Biochemist: The target is a carboxypeptidase regulatory-like domain-containing protein from a Planctomycetaceae bacterium, possibly a single domain of it.

Its sequence is: MSSCSGGGPQPPTDKEVVPVTGKVTLDGEPATSVVVKFYPKSSINDPDPNSFQGGVDEQGNLFAGTYANNDGLAPGEYMVTFEKYDTSNIIIGQKPADLLKQKYWDPTKSEFSVNVQSGQASADMGTIELTSPE

The starting minibinder, 71 residues long, is: QSRAFRDIYRKLLAAARRFVRENPGKSDEELMREIKESIKRVLRPISENNPELVREMKREFEREVRKLRAQ

A model of the two together, with the target as the first chain:
């Protein structure tokens, strides 16, 4: 991308984040508590690929974080996955079962993606309609 | 502040207390690392987008760890 232009000296943009937005439903209701993961496409096929986490609030609003809970994502292309953890019996140190039964968890098979561009005010994923497994 | 958030928060606090008691050999940093991972899985996805609330939750878990380790 471009060299710096505009005002005086700026720090490098290696910490730039862009807010990510969207509306997510599960079976027609706000997909509250769904864990959203964002996998950079550039490393999607690596063993144990890196990812960034977001979520879906009680209004169905999607969010993502890199350095903070909801500061957005660095510029790049991401595959997006969804999981919903069973919270009926929380045990620290154990990953709960996915109530979506891995329907949306594989970034290499996901139909969802977002392209985050430097300087963008926000990256909007629109409306995402998920369905529970049979 | 929702009912779902409060229910999960109470469950997570109880789970964290059990974890601290069952792992007397782990450092406070190791305990908090595992608790933070659970927060990311079960609370963060449904938390209101309020940074002050998130910071206060983390402080409460840290206080709970210190309290139990002092017993």
């Amino acid at each position: 991308m471009s060299s710096c232009s505009g005002g005086g000296p700026q720090p490098p943009t290696d910490k730039e984040v862009v807010p990510v937005t969207g509306k997510v439903t599960l079976d027609g209701e706000p997909a509250t508590s769904v864990v959203v993961k964002f996998y950079p496409k550039s490393s999607i096929n690596d063993p144990d690929p890196n990812s960034f986490q977001g979520g879906v609030d009680e209004q169905g609003n999607l969010f993502a974080g890199t350095y903070a809970n909801n500061d957005g994502l660095a510029p790049g292309e991401y595959m997006v996955t969804f999981e919903k953890y069973d919270t009926s019996n929380i045990i620290i140190g154990q990953k709960p079962a996915d109530l979506l039964k891995q329907k949306y968890w594989d970034p290499t098979k996901s139909e969802f993606s977002v392209n985050v561009q430097s300087g963008q005010a926000s990256a909007d994923m629109g409306t995402i309609e998920l369905t529970s497994p049979e | 502040q929702s009912r779902a958030f409060r229910d999960i928060y109470r469950k997570l606090l109880a789970a964290a207390r059990r974890f601290v008691r069952e792992n007397p050999g782990k450092s406070d940093e190791e305990l908090m690392r595992e608790i933070k991972e659970s927060i990311k899985r079960v609370l963060r996805p449904i938390s209101e987008n309020n940074p002050e609330l998130v910071r206060e939750m983390k402080r409460e878990f840290e206080r709970e760890v210190r309290k139990l380790r002092a017993q």

What is the site like?

Structural biologist: It combines target strand residues, including V35, Q53 and F63, with loops carrying S33, N69 and the stretch from Y85 to P96. All the structures and binding effects we discuss are computed, not measured.

Biochemist: Let's compare each mutant with the best binder so far, the reference. What does E48->L + N50->L do?

Structural biologist: Computed binding is essentially unchanged, so the reference stays. Neither original loop residue has a stable contact, whereas L48 rests on target F63 and N70, and L50 on target N69. Binder I8 and V42 lose target T87, however, so gains and losses may cancel.

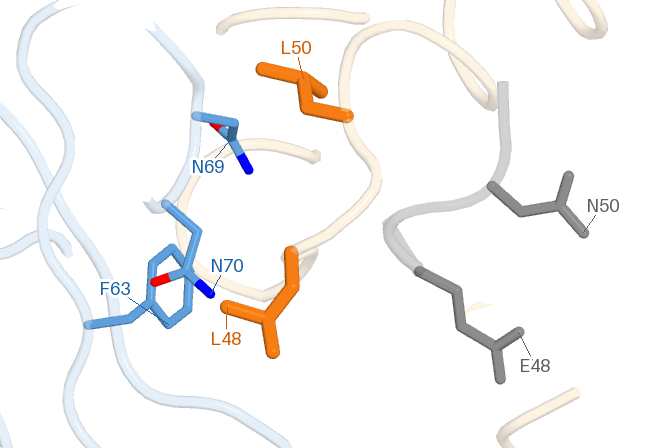
E48->L + N50->L near target F63, N69 and N70, with the old binder overlaid on the new pose, old side chains gray, new ones orange and target residues blue. Only one of the repeated predictions is pictured each time, with dashes for its possible hydrogen bonds; a bond that most other predictions lack is treated as absent in the text.

Biochemist: And R18->V + S38->R?

Structural biologist: Predicted affinity is far lower. In the reference, binder R18 hydrogen-bonds to the backbone of target I90, and S38 grazes target I92. Valine's side chain cannot make that bond, and arginine may crowd the loop, but the mutant has no reliable pose to confirm either idea.

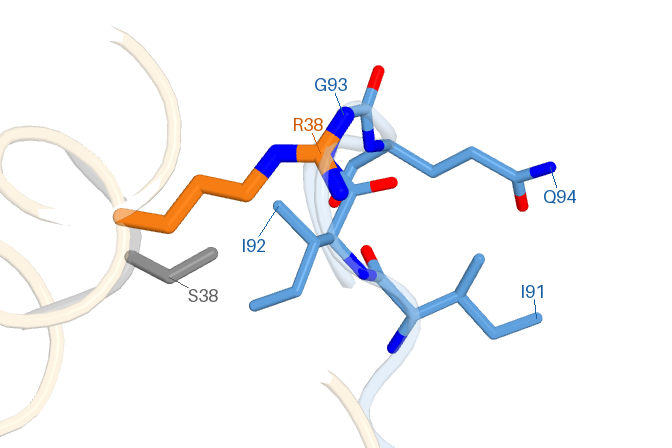
S38->R overlaid on the earlier pose, beside target I91, I92, G93 and Q94.

Biochemist: What about S38->I + I46->T?

Structural biologist: The calculation has no real preference, and neither is kept. Binder I38 reaches target I90, I92 and P96, while T46 meets target S33 as isoleucine does. Binder R41 comes close to the similarly charged target K95, which may offset the added packing.

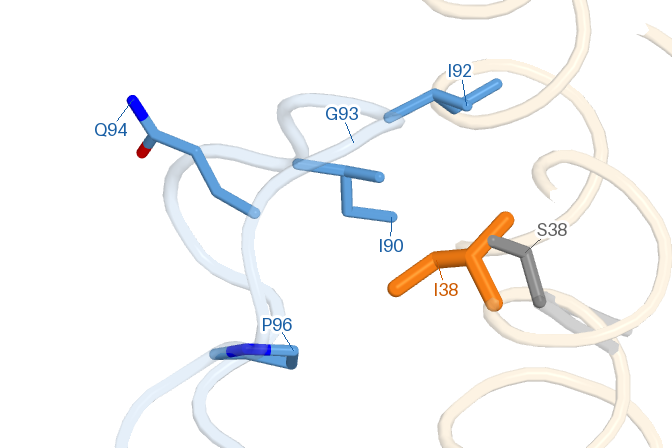
S38->I with target I90, I92 and P96.

Biochemist: How does K11->N + N50->L fare?

Structural biologist: It is predicted to bind better and becomes the reference. Binder K11 only brushes the target, whereas the shorter N11 hydrogen-bonds to the backbone of target T87. Binder L50 gains packing against target N69, although R44 loses a hydrogen bond there. Neither replacement can take sole credit.

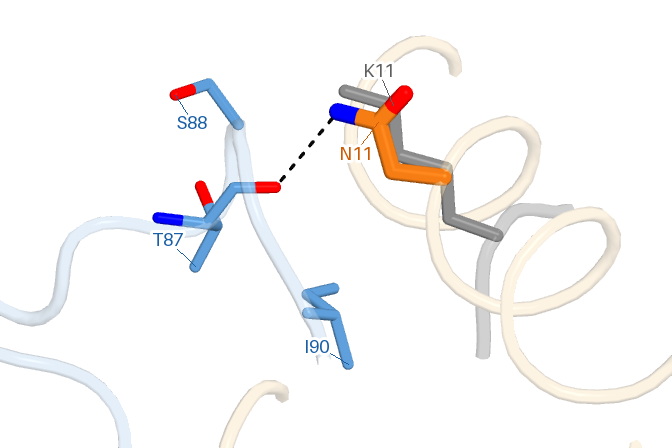
K11->N beside target T87, S88 and I90.

Biochemist: What happens with I8->P + R41->E?

Structural biologist: Computed binding goes down sharply. Binder P8 still touches target T87, but proline may strain the first helix. Unlike arginine, E41 meets target K95 without reaching Y85. Offering that lysine an opposite charge does not rescue this pair.

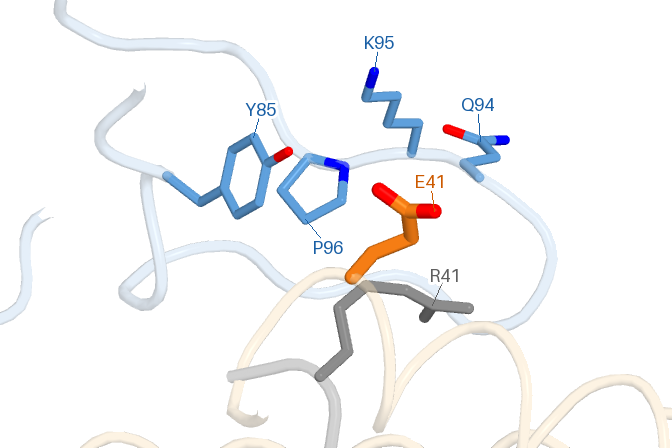
R41->E near target Y85 and K95.

Biochemist: And R41->Q + S47->G?

Structural biologist: Predicted affinity holds about level, so the reference stands. Binder Q41 only skims target Y85 and K95, and G47 loses serine's backbone hydrogen bond to target N69. Arginine's close packing therefore seems dispensable, at least in this combination.

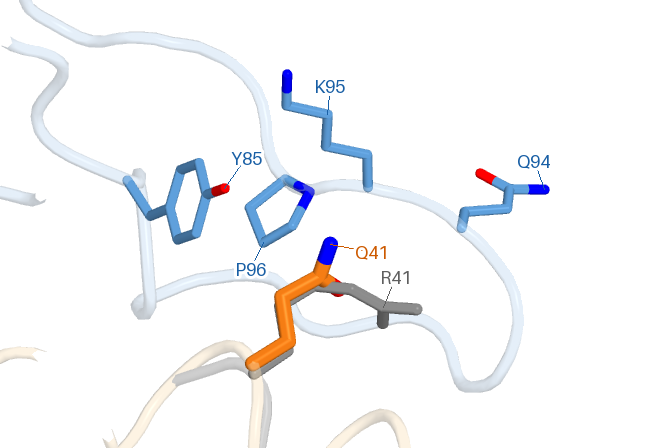
R41->Q with target Y85, Q94, K95 and P96.

Biochemist: What of R18->K + R41->N?

Structural biologist: The calculation strongly disfavors it. Binder K18 loses arginine's light touch on target I90, and N41 lets go of target Y85 and K95 altogether. Asparagine may be too short for a surface that glutamine still reaches, though K18 could share the blame.

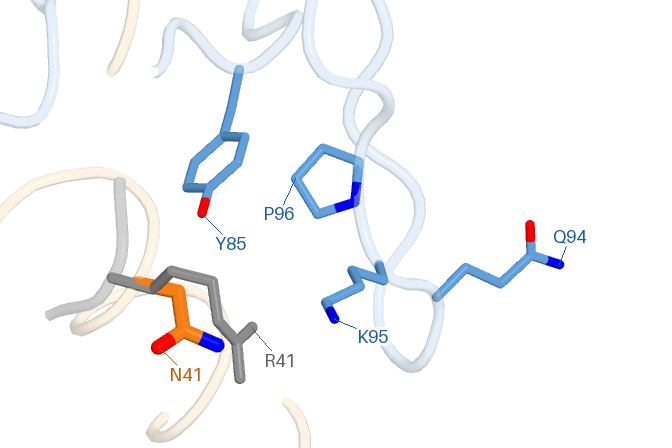
R41->N alongside target Y85 and K95.

Biochemist: How about A16->V + V42->L?

Structural biologist: Computed binding goes up, and both replacements enter the reference. Binder position 42 trades target T87 for I90, plausibly a better partner for a hydrophobic side chain, and N11 also settles against I90. Position 16 only grazes target I92 before and after, but its contribution isn't isolated.

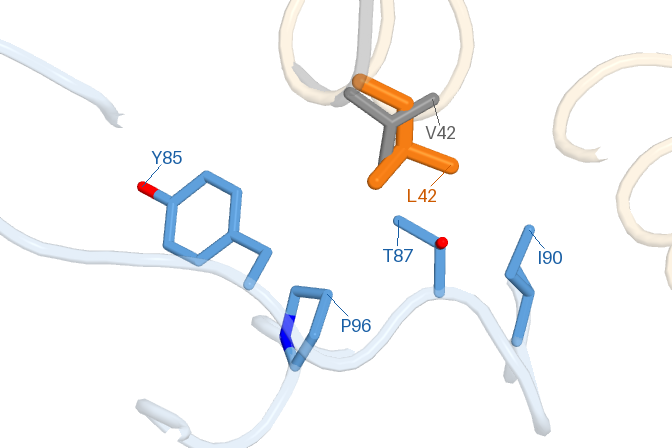
V42->L among target Y85, T87, I90 and P96.

Biochemist: What does I8->V + S38->F give?

Structural biologist: A large drop in predicted affinity. Binder V8 retains target T87. Where serine makes only glancing contact, F38 spreads along target I90 to Q94, but binder R41 loses target Y85 and K95, and binder S2 loses its hydrogen bond to target E58. The ring may fit at its neighbors' expense.

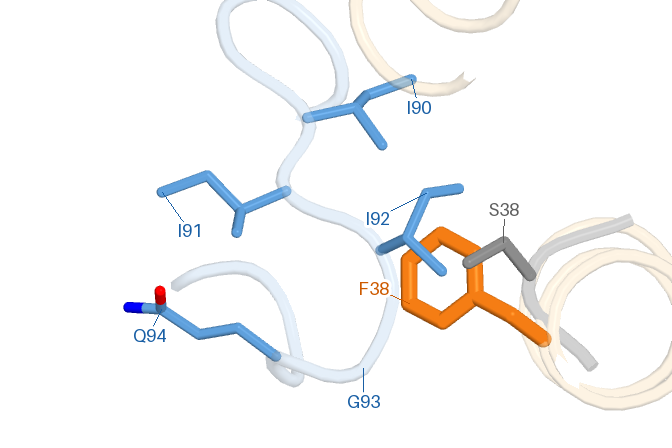
S38->F against the target loop from I90 to Q94.

Biochemist: And S38->F + E48->L?

Structural biologist: This is predicted to bind much worse too. Binder F38 covers the same loop, with the same losses at R41 and S2. Binder L48 keeps target F63 and removes a negative charge near target D57, but sacrifices glutamate's hydrogen bond to target N70.

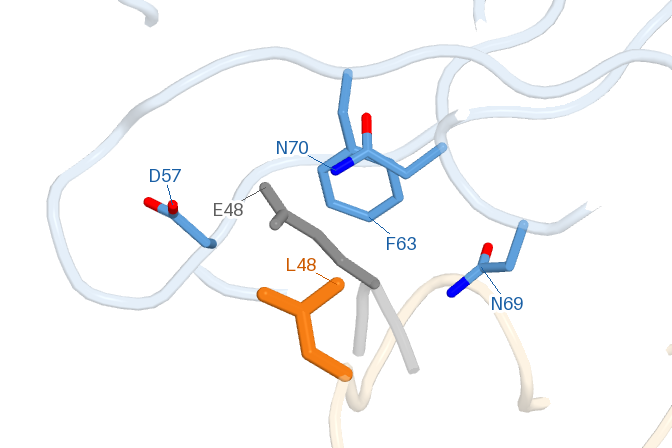
E48->L near target D57, F63, N69 and N70.

Biochemist: What comes of F19->I + R41->H?

Structural biologist: It is predicted to destabilize the complex greatly. Both positions keep their partners, I19 with target I92 and H41 with target Y85 and K95, so the local contacts don't explain it. Farther off, binder P45 loses its backbone hydrogen bond with target V56, and I46 leaves target S33, suggesting a shifted fit.

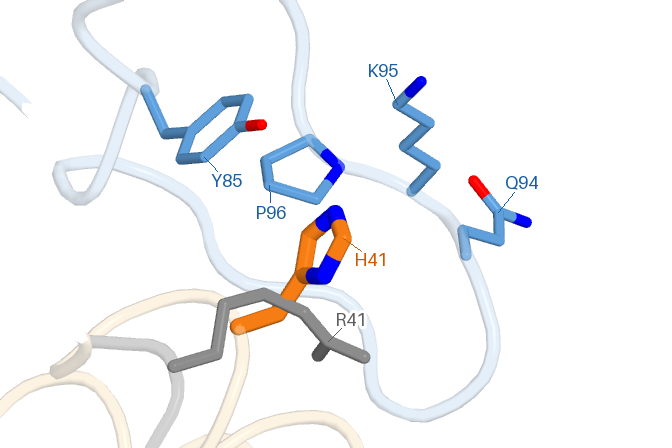
R41->H next to target Y85 and K95.

Biochemist: And E48->Q + L50->Y?

Structural biologist: Computed binding falls steeply. Binder Q48 gives up target F63 and N70 and merely brushes Q53, while Y50 loses leucine's contact with target N69. The bond from binder P45 to target V56 also disappears, so the binder's loop may sit less snugly.

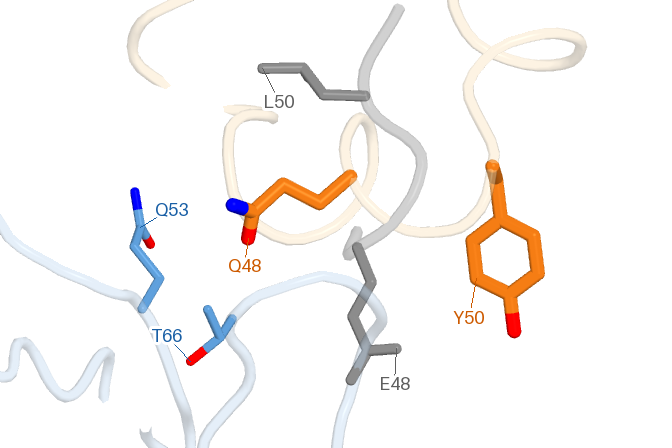
E48->Q + L50->Y with target Q53 and T66, the old binder overlaid on the new pose.

Biochemist: How does R44->F + E48->I compare?

Structural biologist: Its predicted affinity is much lower. Both new side chains lie against target F63 and N69, but they cannot reproduce R44's hydrogen bonds to the target backbone at Q53 and N69, or E48's to target N70. Binder P45 also loses target V35 and V56. Hydrophobic contact seems a poor exchange here.

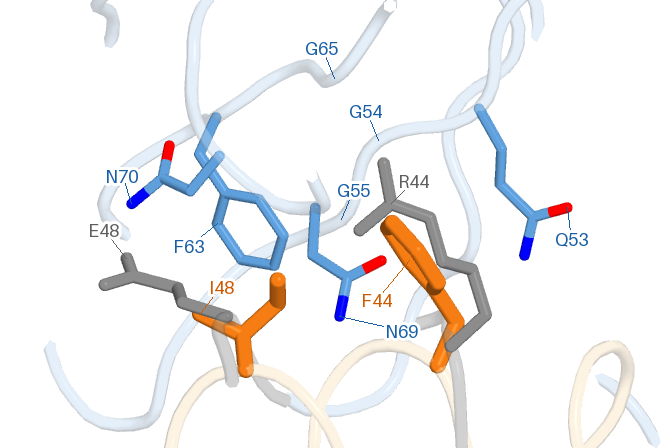
R44->F + E48->I around target Q53, G54, F63, N69 and N70.

Biochemist: What about N11->Q + L50->F?

Structural biologist: The pair is heavily disfavored by the calculation. Binder Q11 still meets target I90 but loses the bond to T87's backbone, perhaps because its amide extends too far. F50, like tyrosine, loses target N69, and binder R44 and P45 lose their hydrogen bonds to the target backbone.

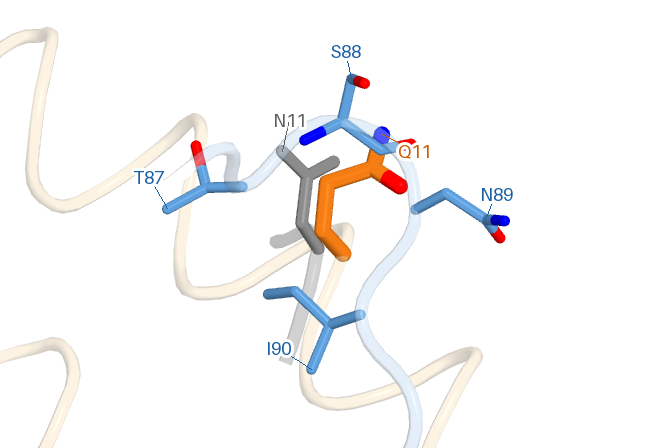
N11->Q beside target T87, S88, N89 and I90.

Biochemist: And Y9->H + K58->V?

Structural biologist: That is predicted to stabilize the complex, making it the new reference. Neither binder position has a lasting target contact, before or after. Binder L42 gains target Y85, while E48 loses its bond to target N70. The effect may be indirect, and the contacts leave its cause unclear.

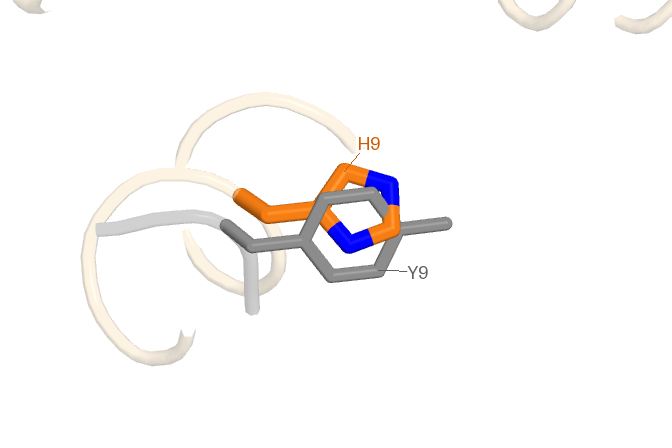
Y9->H, with no target residue close enough to be drawn.

Biochemist: What does A15->L + R44->L do?

Structural biologist: Computed binding goes far down, and no dependable pose emerges. In the reference, binder A15 nestles against target I90 and I92, and R44 against target Q53. Leucine might overfill the first spot or suit the polar second one poorly.

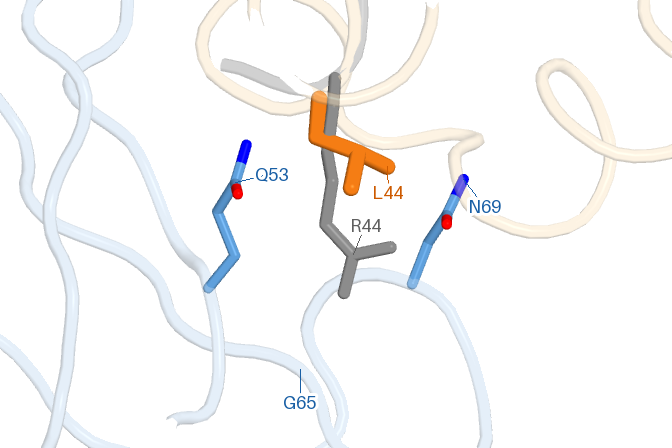
R44->L near target Q53, G65 and N69.

Biochemist: How does S38->F + E48->L fare on this reference?

Structural biologist: Again it is predicted to bind much worse. Binder E48 now has no stable contact, and L48 gains target F63 and N69. F38 presses on target I90, I92 and G93, well beyond serine's light touch, yet binder R41 again loses target Y85 and K95.

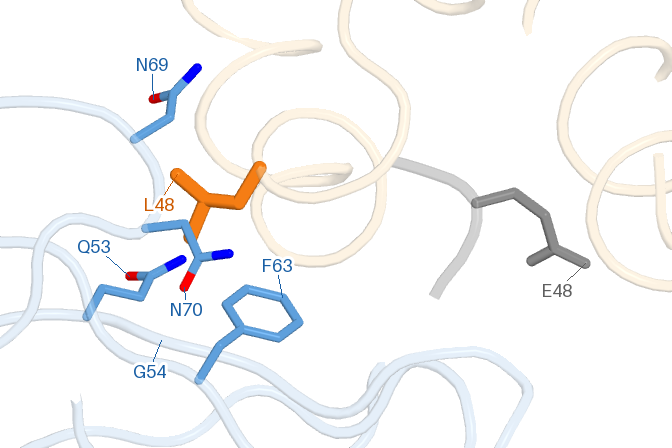
E48->L near target F63, N69 and N70, the old binder overlaid on the new pose.

Biochemist: And D7->E + S38->F?

Structural biologist: Predicted affinity is far lower. Binder position 7 has no settled contact either way. F38 lines target I90 to Q94, while binder R41 loses its partners and L42 leaves target I90. Every F38 mutant fares badly in the calculation, which suggests crowding. Lost R41 packing is unlikely to be the whole reason, since the Q41 mutant is tolerated.

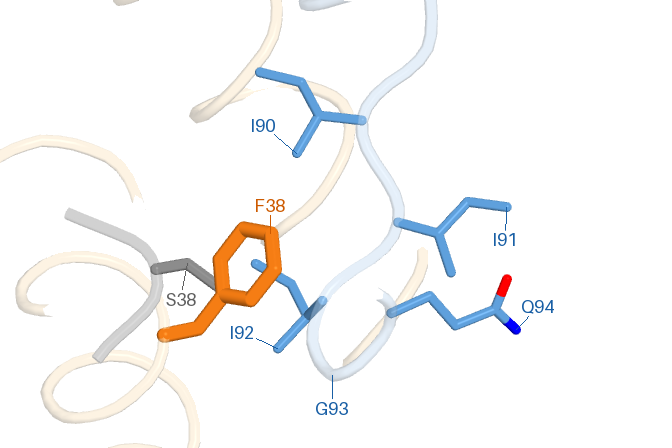
S38->F with target I90, I91, I92, G93 and Q94.

Biochemist: Which design is best overall?

Structural biologist: The one carrying K11->N + N50->L, A16->V + V42->L and Y9->H + K58->V. It is predicted to bind far better than the start, with a confidently modelled interface.

Its sequence is: QSRAFRDIHRNLLAAVRRFVRENPGKSDEELMREIKESIKRLLRPISENLPELVREMVREFEREVRKLRAQ

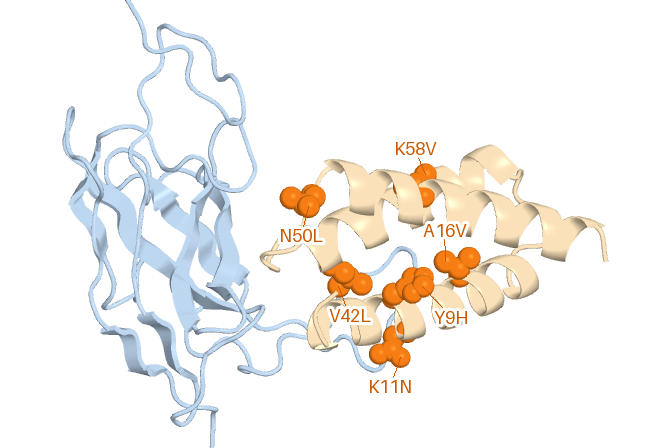
The final complex, with the target pale blue, the binder pale orange and side chains that differ from the start as orange spheres.

Biochemist: So what does this target want from a binder?

Structural biologist: The predictions favor a hydrophobic surface around target I90 and I92, supplied by binder L12, A15, F19 and L42, with L42 also reaching target Y85. Hydrogen bonds flank it, from binder N11 and R18 to the target backbone at T87 and I90. Elsewhere, binder S2 bonds to target E58, R44 lies on target Q53, and P45 and I46 cover target V35 and S33.

They also favor a long polar side chain at binder position 41, arginine or glutamine, and serine or isoleucine at 38. Leucine is preferred to an aromatic ring at 50, although it isn't a main contact in the final model.

The disfavored mutants argue against phenylalanine or arginine at 38, extra bulk at 15, proline in the first helix, glutamine at 11 and hydrophobic replacements at 44. Because the replacements come in pairs, each of these single-position preferences remains an inference.